The target is the putative septation protein SpoVG from Eubacteriales.

Target sequence: MAKAQTQAAKQAAPEKTAEQNPVNYDVRIFNAKSSGTQRATASVNINGAFAVRGVKVLESNKGLFVAMPQYKVGSEYKDICFPCTKESREQFNAAVMKAYEQTLSQTHTQAEAPTPQRTQTMSGQSM

Starting binder: SDDDDEDAINKLLIAIGELKEALIDDDREAAREAIKAARKKFKKLKPSEKVRLYRKQYKRYYKKFAALAS

Here is the predicted structure of the unmutated complex.
């Protein structure tokens, strides 16, 4: 069930489905912690072409919350950028949270066997 | 900077962010829950310029909620 999403430049051929091209989020996690209200900072590269920095992973009573970077505009704070639909927000947040949890799992426990899937994602690297 | 508890500020940011998300989703019940949470967090914070800036952000979203409640 490969979606052929490796074709980042989809403009060469028209896409016919309503599902559109999925957005790729490459997330880097910094300063990951397993406690406290600020659990990490993240940078998110969108489709290999646009980087968002200063994303925060915060802890709430309901679980983790992904906070977008903000700036001061006059006398109020505003988000610099944000996913503006529910679907894009869920995808963005899931990518950040997954990266955060994977980072904690790799540094905190390491007891679980590493999954072999991680070794083959490079293009022709076969393994 | 103002000796405010950063933990409390982060919890306020979450409540305000949840309100914004509920408005994007047109989810009135989630918005009401976020409003309750935000009011609770504001009550626990000492007045400061930072808190005032967040209150203005919150009020802008609350106005959007009120427009949807009709």
């Amino acid at each position: 069930m490969a979606k052929a999403q490796t074709q980042a430049a989809k403009q060469a051929a028209p896409e016919k489905t309503a599902e559109q091209n999925p957005v790729n989020y490459d997330v880097r996690i910094f300063n990951a912690k397993s406690s406290g209200t600020q659990r990490a900072t993240a940078s998110v590269n969108i489709n290999g072409a646009f980087a968002v920095r200063g994303v925060k992973v915060l802890e709430s009573n309901k679980g983790l919350f992904v906070a977008m970077p903000q700036y001061k505009v006059g006398s109020e704070y505003k988000d610099i950028c944000f996913p503006c639909t529910k679907e894009s927000r869920e995808q963005f947040n899931a990518a950040v949270m997954k990266a955060y949890e994977q980072t904690l799992s790799q540094t905190h426990t390491q007891a679980e066997a590493p999954t072999p899937q991680r070794t083959q994602t490079m293009s022709g690297q076969s393994m | 900077s103002d000796d405010d508890d950063e933990d409390a500020i982060n919890k306020l940011l979450i409540a305000i962010g949840e309100l914004k998300e509920a408005l994007i989703d047109d989810d009135r019940e989630a918005a009401r829950e976020a409003i309750k949470a935000a009011r609770k967090k504001f009550k626990k914070l000492k007045p400061s310029e930072k808190v005032r800036l967040y209150r203005k952000q919150y009020k802008r979203y609350y106005k959007k909620f009120a427009a949807l409640a009709s």

All structures and effects described here were computed, and none was measured by experiment.

Scoring K20Y with I24L, both in the binder's first helix, suggested much poorer binding. K20 had formed a salt bridge with the target's D79, which tyrosine could not replace, although it still lay against F82. I24 had rested on the target's F82 and T85, whereas leucine only grazed R89. Either loss could have mattered, and the starting design remained the parent, the design on which the next variant was built.

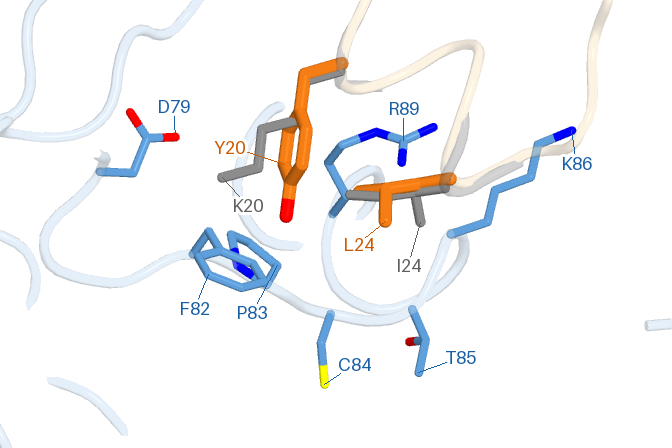
K20Y and I24L near target residues D79, F82, T85 and R89, with old side chains gray, new ones orange and the target's residues blue. Dashes in these pictures mark polar contacts in a single prediction; the description keeps to bonds found in a majority of the models.

D7S in the first helix and Y54F in the third rendered the binder neither more nor less potent in the prediction. Serine gave up D7's hydrogen bond to the target's T37, while phenylalanine kept the contact with Y77 and added Q70. Neither that bond nor the tyrosine hydroxyl looked essential, but the pair was not kept.

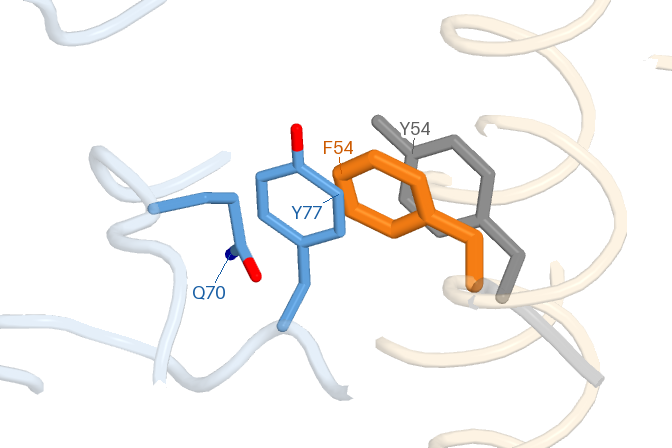
Y54F beside the target's Q70 and Y77.

The D25A and Y54D changes seemed to hurt predicted binding badly, and the variant could not be placed reliably on the target. Alanine removed the first-helix acid that had paired with the target's R89 and touched K86. Aspartate replaced the ring that had lain against its Y77.

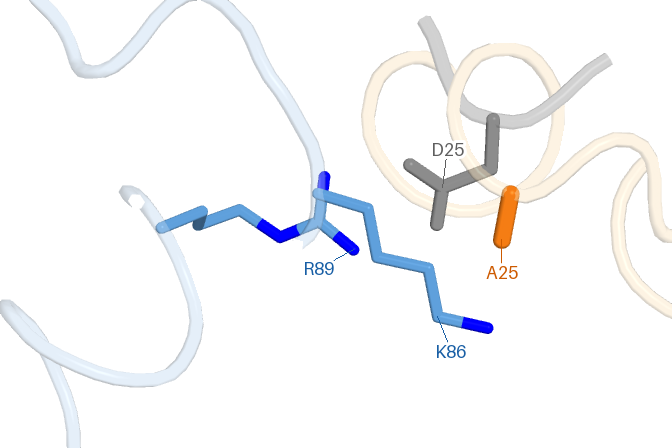
D25A with the target's K86 and R89, the variant overlaid on the parent's pose.

There was reason to expect that L53R with K56N, both in the third helix, made binding stronger. Arginine kept leucine's contacts with the target's K72, S75, E76 and Y77 and added a hydrogen bond to the G74 backbone, despite the nearby positive charge of K72. Asparagine bonded to the target's S75, as lysine had, and also to its backbone. The extra backbone bonds may explain the gain, though neither mutation was tested alone. This variant became the parent.

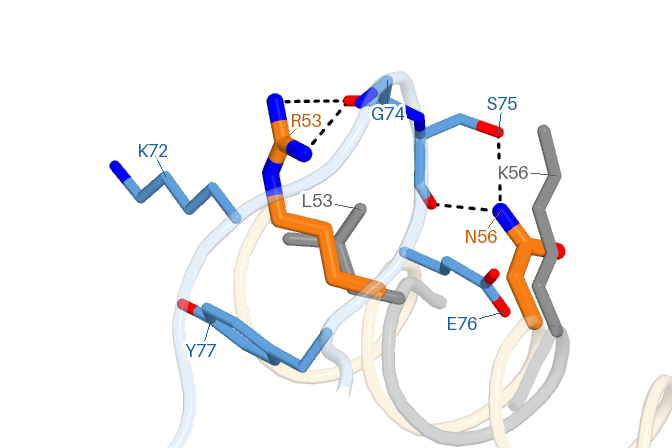
L53R and K56N along the target's K72, G74, S75, E76 and Y77.

Against the target, the N10T, R52L and Y54K form was predicted to perform far worse than the parent, with no dependable placement. In the first helix, N10 had hydrogen-bonded to the target's T37 and touched L58; in the third, R52 had only brushed S75. As with Y54D, a charge replaced the ring next to the target's Y77, a plausible contributor.

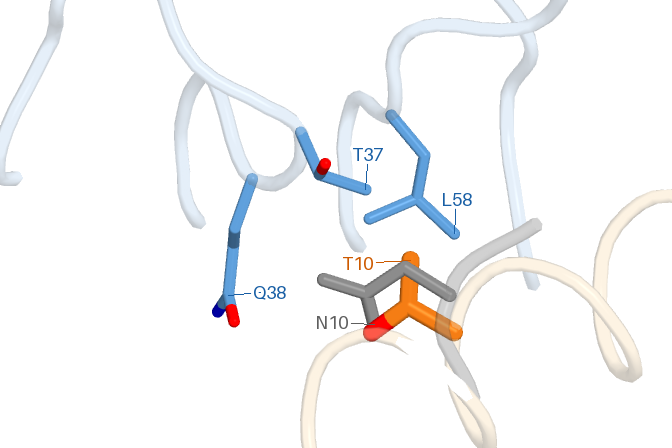
N10T near the target's T37, Q38 and L58.

The predicted outcome of D7N with E21Y, both in the first helix, was essentially no change. Asparagine preserved the hydrogen bond to the target's T37. Tyrosine lost E21's salt bridge to R89 but still lay against R89 and F65, so its broad ring may have compensated. The parent stayed.

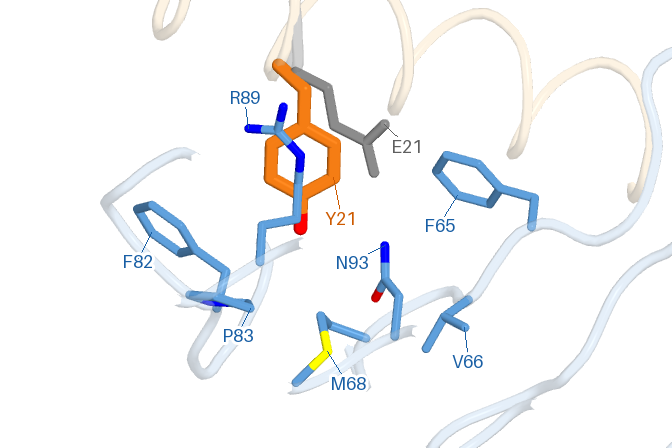
E21Y with the target's F65 and R89.

Scoring E18D, K20L and I24Q pointed to much poorer binding, and the binding position became uncertain. These first-helix mutations shortened a side chain touching the target's F65, removed the charge paired with D79, and put a polar amide where isoleucine had met F82. Their effects could not be separated.

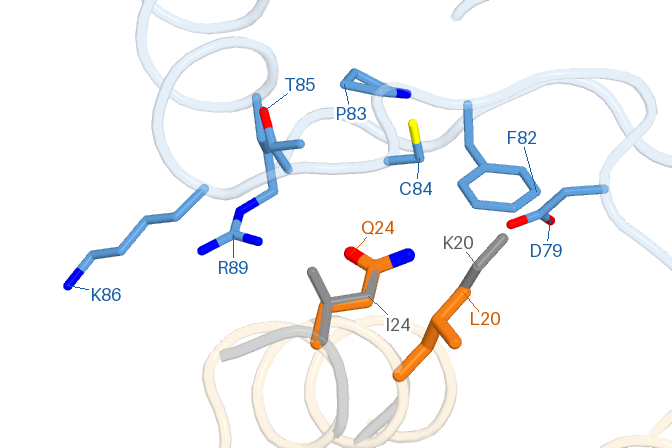
K20L and I24Q near the target's D79, F82 and T85, the variant overlaid on the parent's pose.

K20R, N56V and R60Q rendered the binder far less potent in the prediction and left it without a trustworthy fit. Arginine retained the charge at position 20. Valine's side chain, however, could not make N56's hydrogen bonds to the target's S75, and glutamine could not reproduce the salt bridge from third-helix R60 to the target's E76.

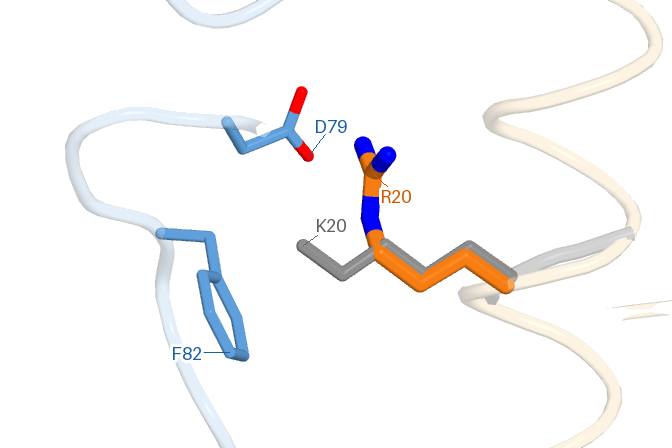
K20R by the target's D79 and F82, the variant overlaid on the parent's pose.

The K20D, D25G and R60A changes seemed very damaging to predicted binding, and no reliable complex emerged. They removed the binder's partners for the target's D79, R89 and E76, respectively. Aspartate might also have repelled D79, and glycine tends to weaken a helix.

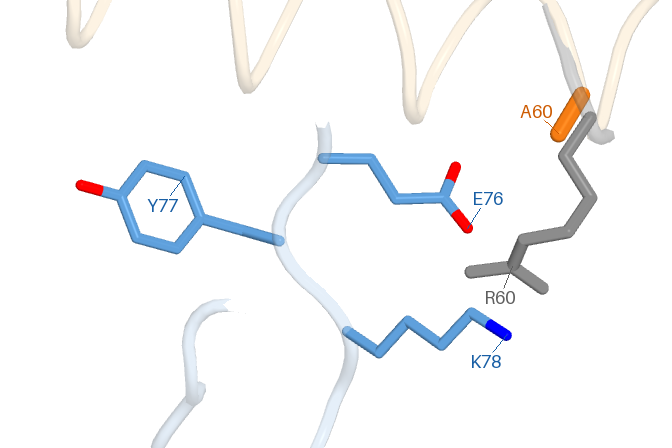
R60A next to the target's E76, Y77 and K78.

There was reason to expect much weaker binding from D25F with Q57K. Phenylalanine touched the target's K86 and R89 but could not form D25's salt bridge. In the third helix, lysine kept Q57's hydrogen bond to the target's Q70 and gained a salt bridge with D79, but lost the bond to the Y77 backbone. The binder's I24 also left F82. The new charge pair apparently did not cover these losses.

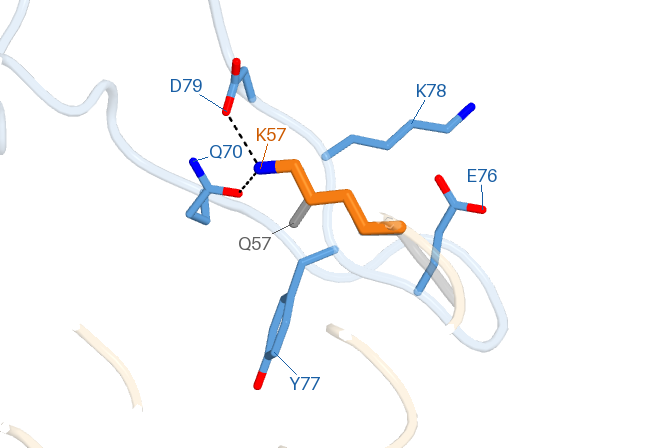
Q57K among the target's Q70, Y77 and D79.

The L13Y and R53S form was predicted to perform far worse than the parent. In the first helix, L13 had only skimmed the target, whereas tyrosine met F65, A67 and Q70 and hydrogen-bonded to D79 and the M68 backbone. Serine traded R53's bond to the G74 backbone for one to Y77's. Meanwhile, the binder's K20 lost D79, N10 lost its bond to T37, and I24 lost F82. The bulky ring may have displaced established contacts.

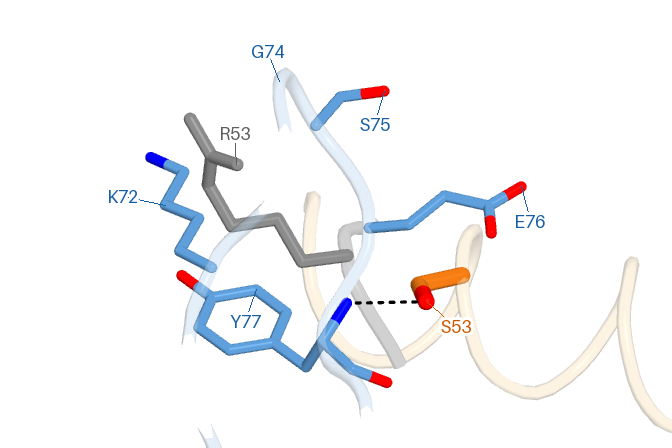
R53S beside the target's K72, G74, S75, E76 and Y77.

The computed outcome of E21Y with R53A was no real change. Tyrosine again lay against the target's F65 and R89. Alanine lost the G74 bond but still touched E76 and Y77, with a backbone-to-backbone hydrogen bond to Y77, and the binder's E49 paired with K72. A small residue at position 53 was therefore tolerable here, though the parent was retained.

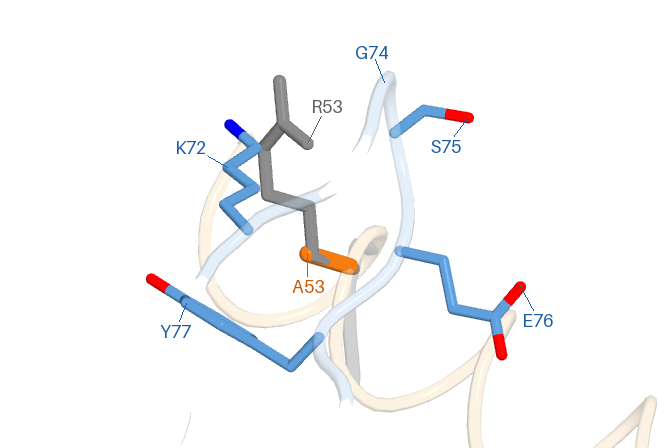
R53A facing the target's K72, G74, S75, E76 and Y77.

Scoring E21R with R53Y suggested far poorer binding. Arginine at 21 abandoned the target's F65 and R89, perhaps repelled by the latter, and only just reached K62. Tyrosine at 53 covered K72, S75, E76 and Y77 but lacked the G74 bond. The binder's N10 also lost its bond to T37, and K20 slipped off F82.

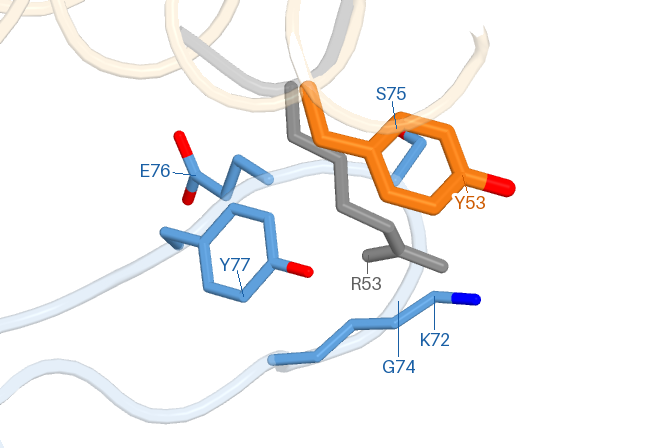
R53Y with the target's K72, G74, S75, E76 and Y77, the parent overlaid on the variant's pose.

E18Y with Q57A rendered the binder less potent in the prediction. Tyrosine kept E18's contact with the target's F65, reached K62 and hydrogen-bonded to S60. Alanine, though, gave up Q57's bonds to Q70 and the Y77 backbone, which probably outweighed those additions.

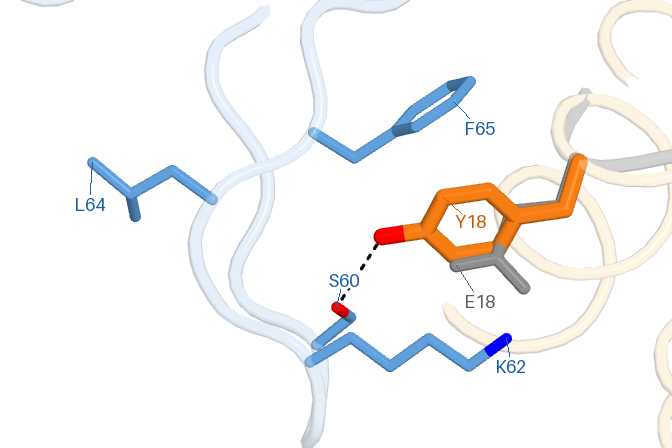
E18Y near the target's S60, K62 and F65.

The I14V, D25A and K50R changes seemed to hurt predicted binding severely. First-helix valine kept isoleucine's contacts with the target's L58, S60 and F65, and third-helix arginine touched Y77 as lysine had. Alanine at 25 lost both K86 and the R89 salt bridge, making it the likeliest cause, although the binder's D7 and N10 also loosened their hold on T37.

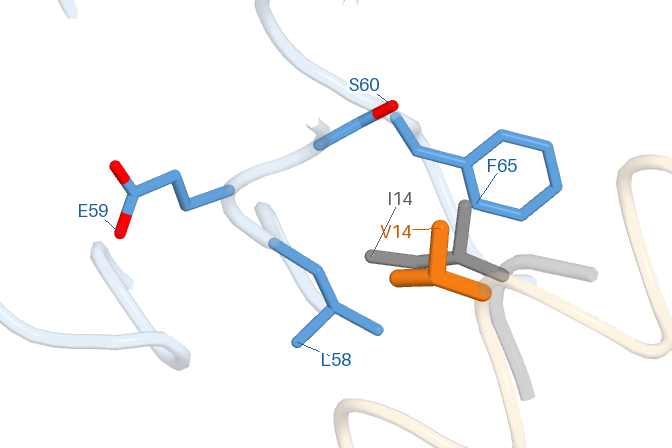
I14V against the target's L58, S60 and F65.

There was reason to expect that D7E, I14V and E21Q made binding much weaker. Glutamate still bonded to the target's T37, though the binder's N10 no longer did, and valine lost S60. Glutamine stayed on F65 and R89 with neither a salt bridge nor tyrosine's broad ring. These modest shifts did not clearly explain so large a drop.

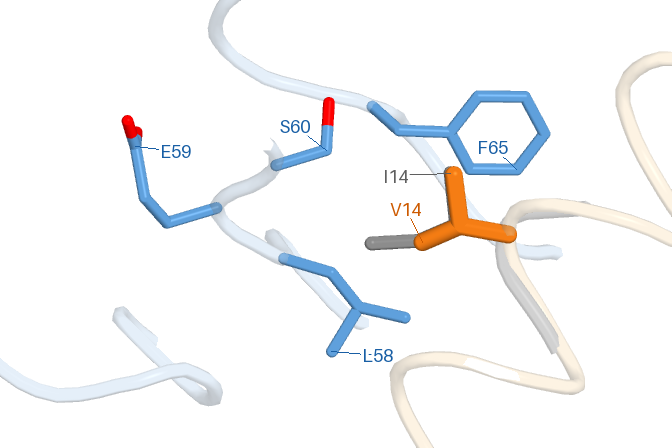
I14V with the target's L58, E59, S60 and F65.

Against the target, the I14A, E21Y and I24M form was predicted to perform better than the parent. Alanine still touched the target's L58, S60 and F65, and tyrosine lay against F65 and R89. Methionine kept F82 while exchanging T85 for C84, and the binder's K11 gained a salt bridge with E59. Small, helix-friendly alanine may have let the helix settle more snugly, but no mutation could be credited alone. This variant became the parent.

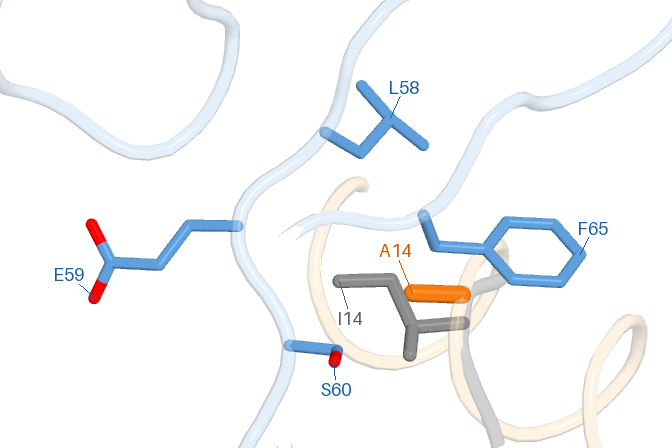
I14A by the target's L58, E59, S60 and F65.

That variant was the best design overall, carrying I14A, E21Y, I24M, L53R and K56N, and its modelled interface was confident.

Final binder: SDDDDEDAINKLLAAIGELKYALMDDDREAAREAIKAARKKFKKLKPSEKVRRYRNQYKRYYKKFAALAS

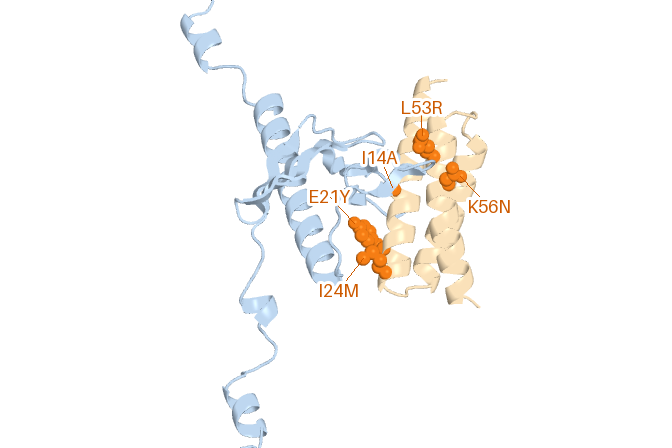
The final complex, with the target pale blue, the binder pale orange and side chains that differ from the start as orange spheres.

Along the binder's first helix, the predictions favored lysine at 20 for the target's D79 and aspartate at 25 for R89. Every variant that altered either fared far worse, though always alongside other mutations. The best design also placed alanine at 14 against the target's L58 and F65, tyrosine at 21 against F65 and R89, and methionine at 24 against F82. Glutamate also served at 21, while position 7 tolerated serine or asparagine.

Along the third helix, the predictions favored hydrogen bonds to the target's backbone from G74 to Y77, supplied by R53, N56 and Q57, although position 53 could accept alanine. They also favored an aromatic ring at 54 beside the target's Y77 and arginine at 60 for E76. On this combined evidence, the changes to avoid were a charge at 54, a positive residue at 21, and bulk that added contacts while disturbing existing ones.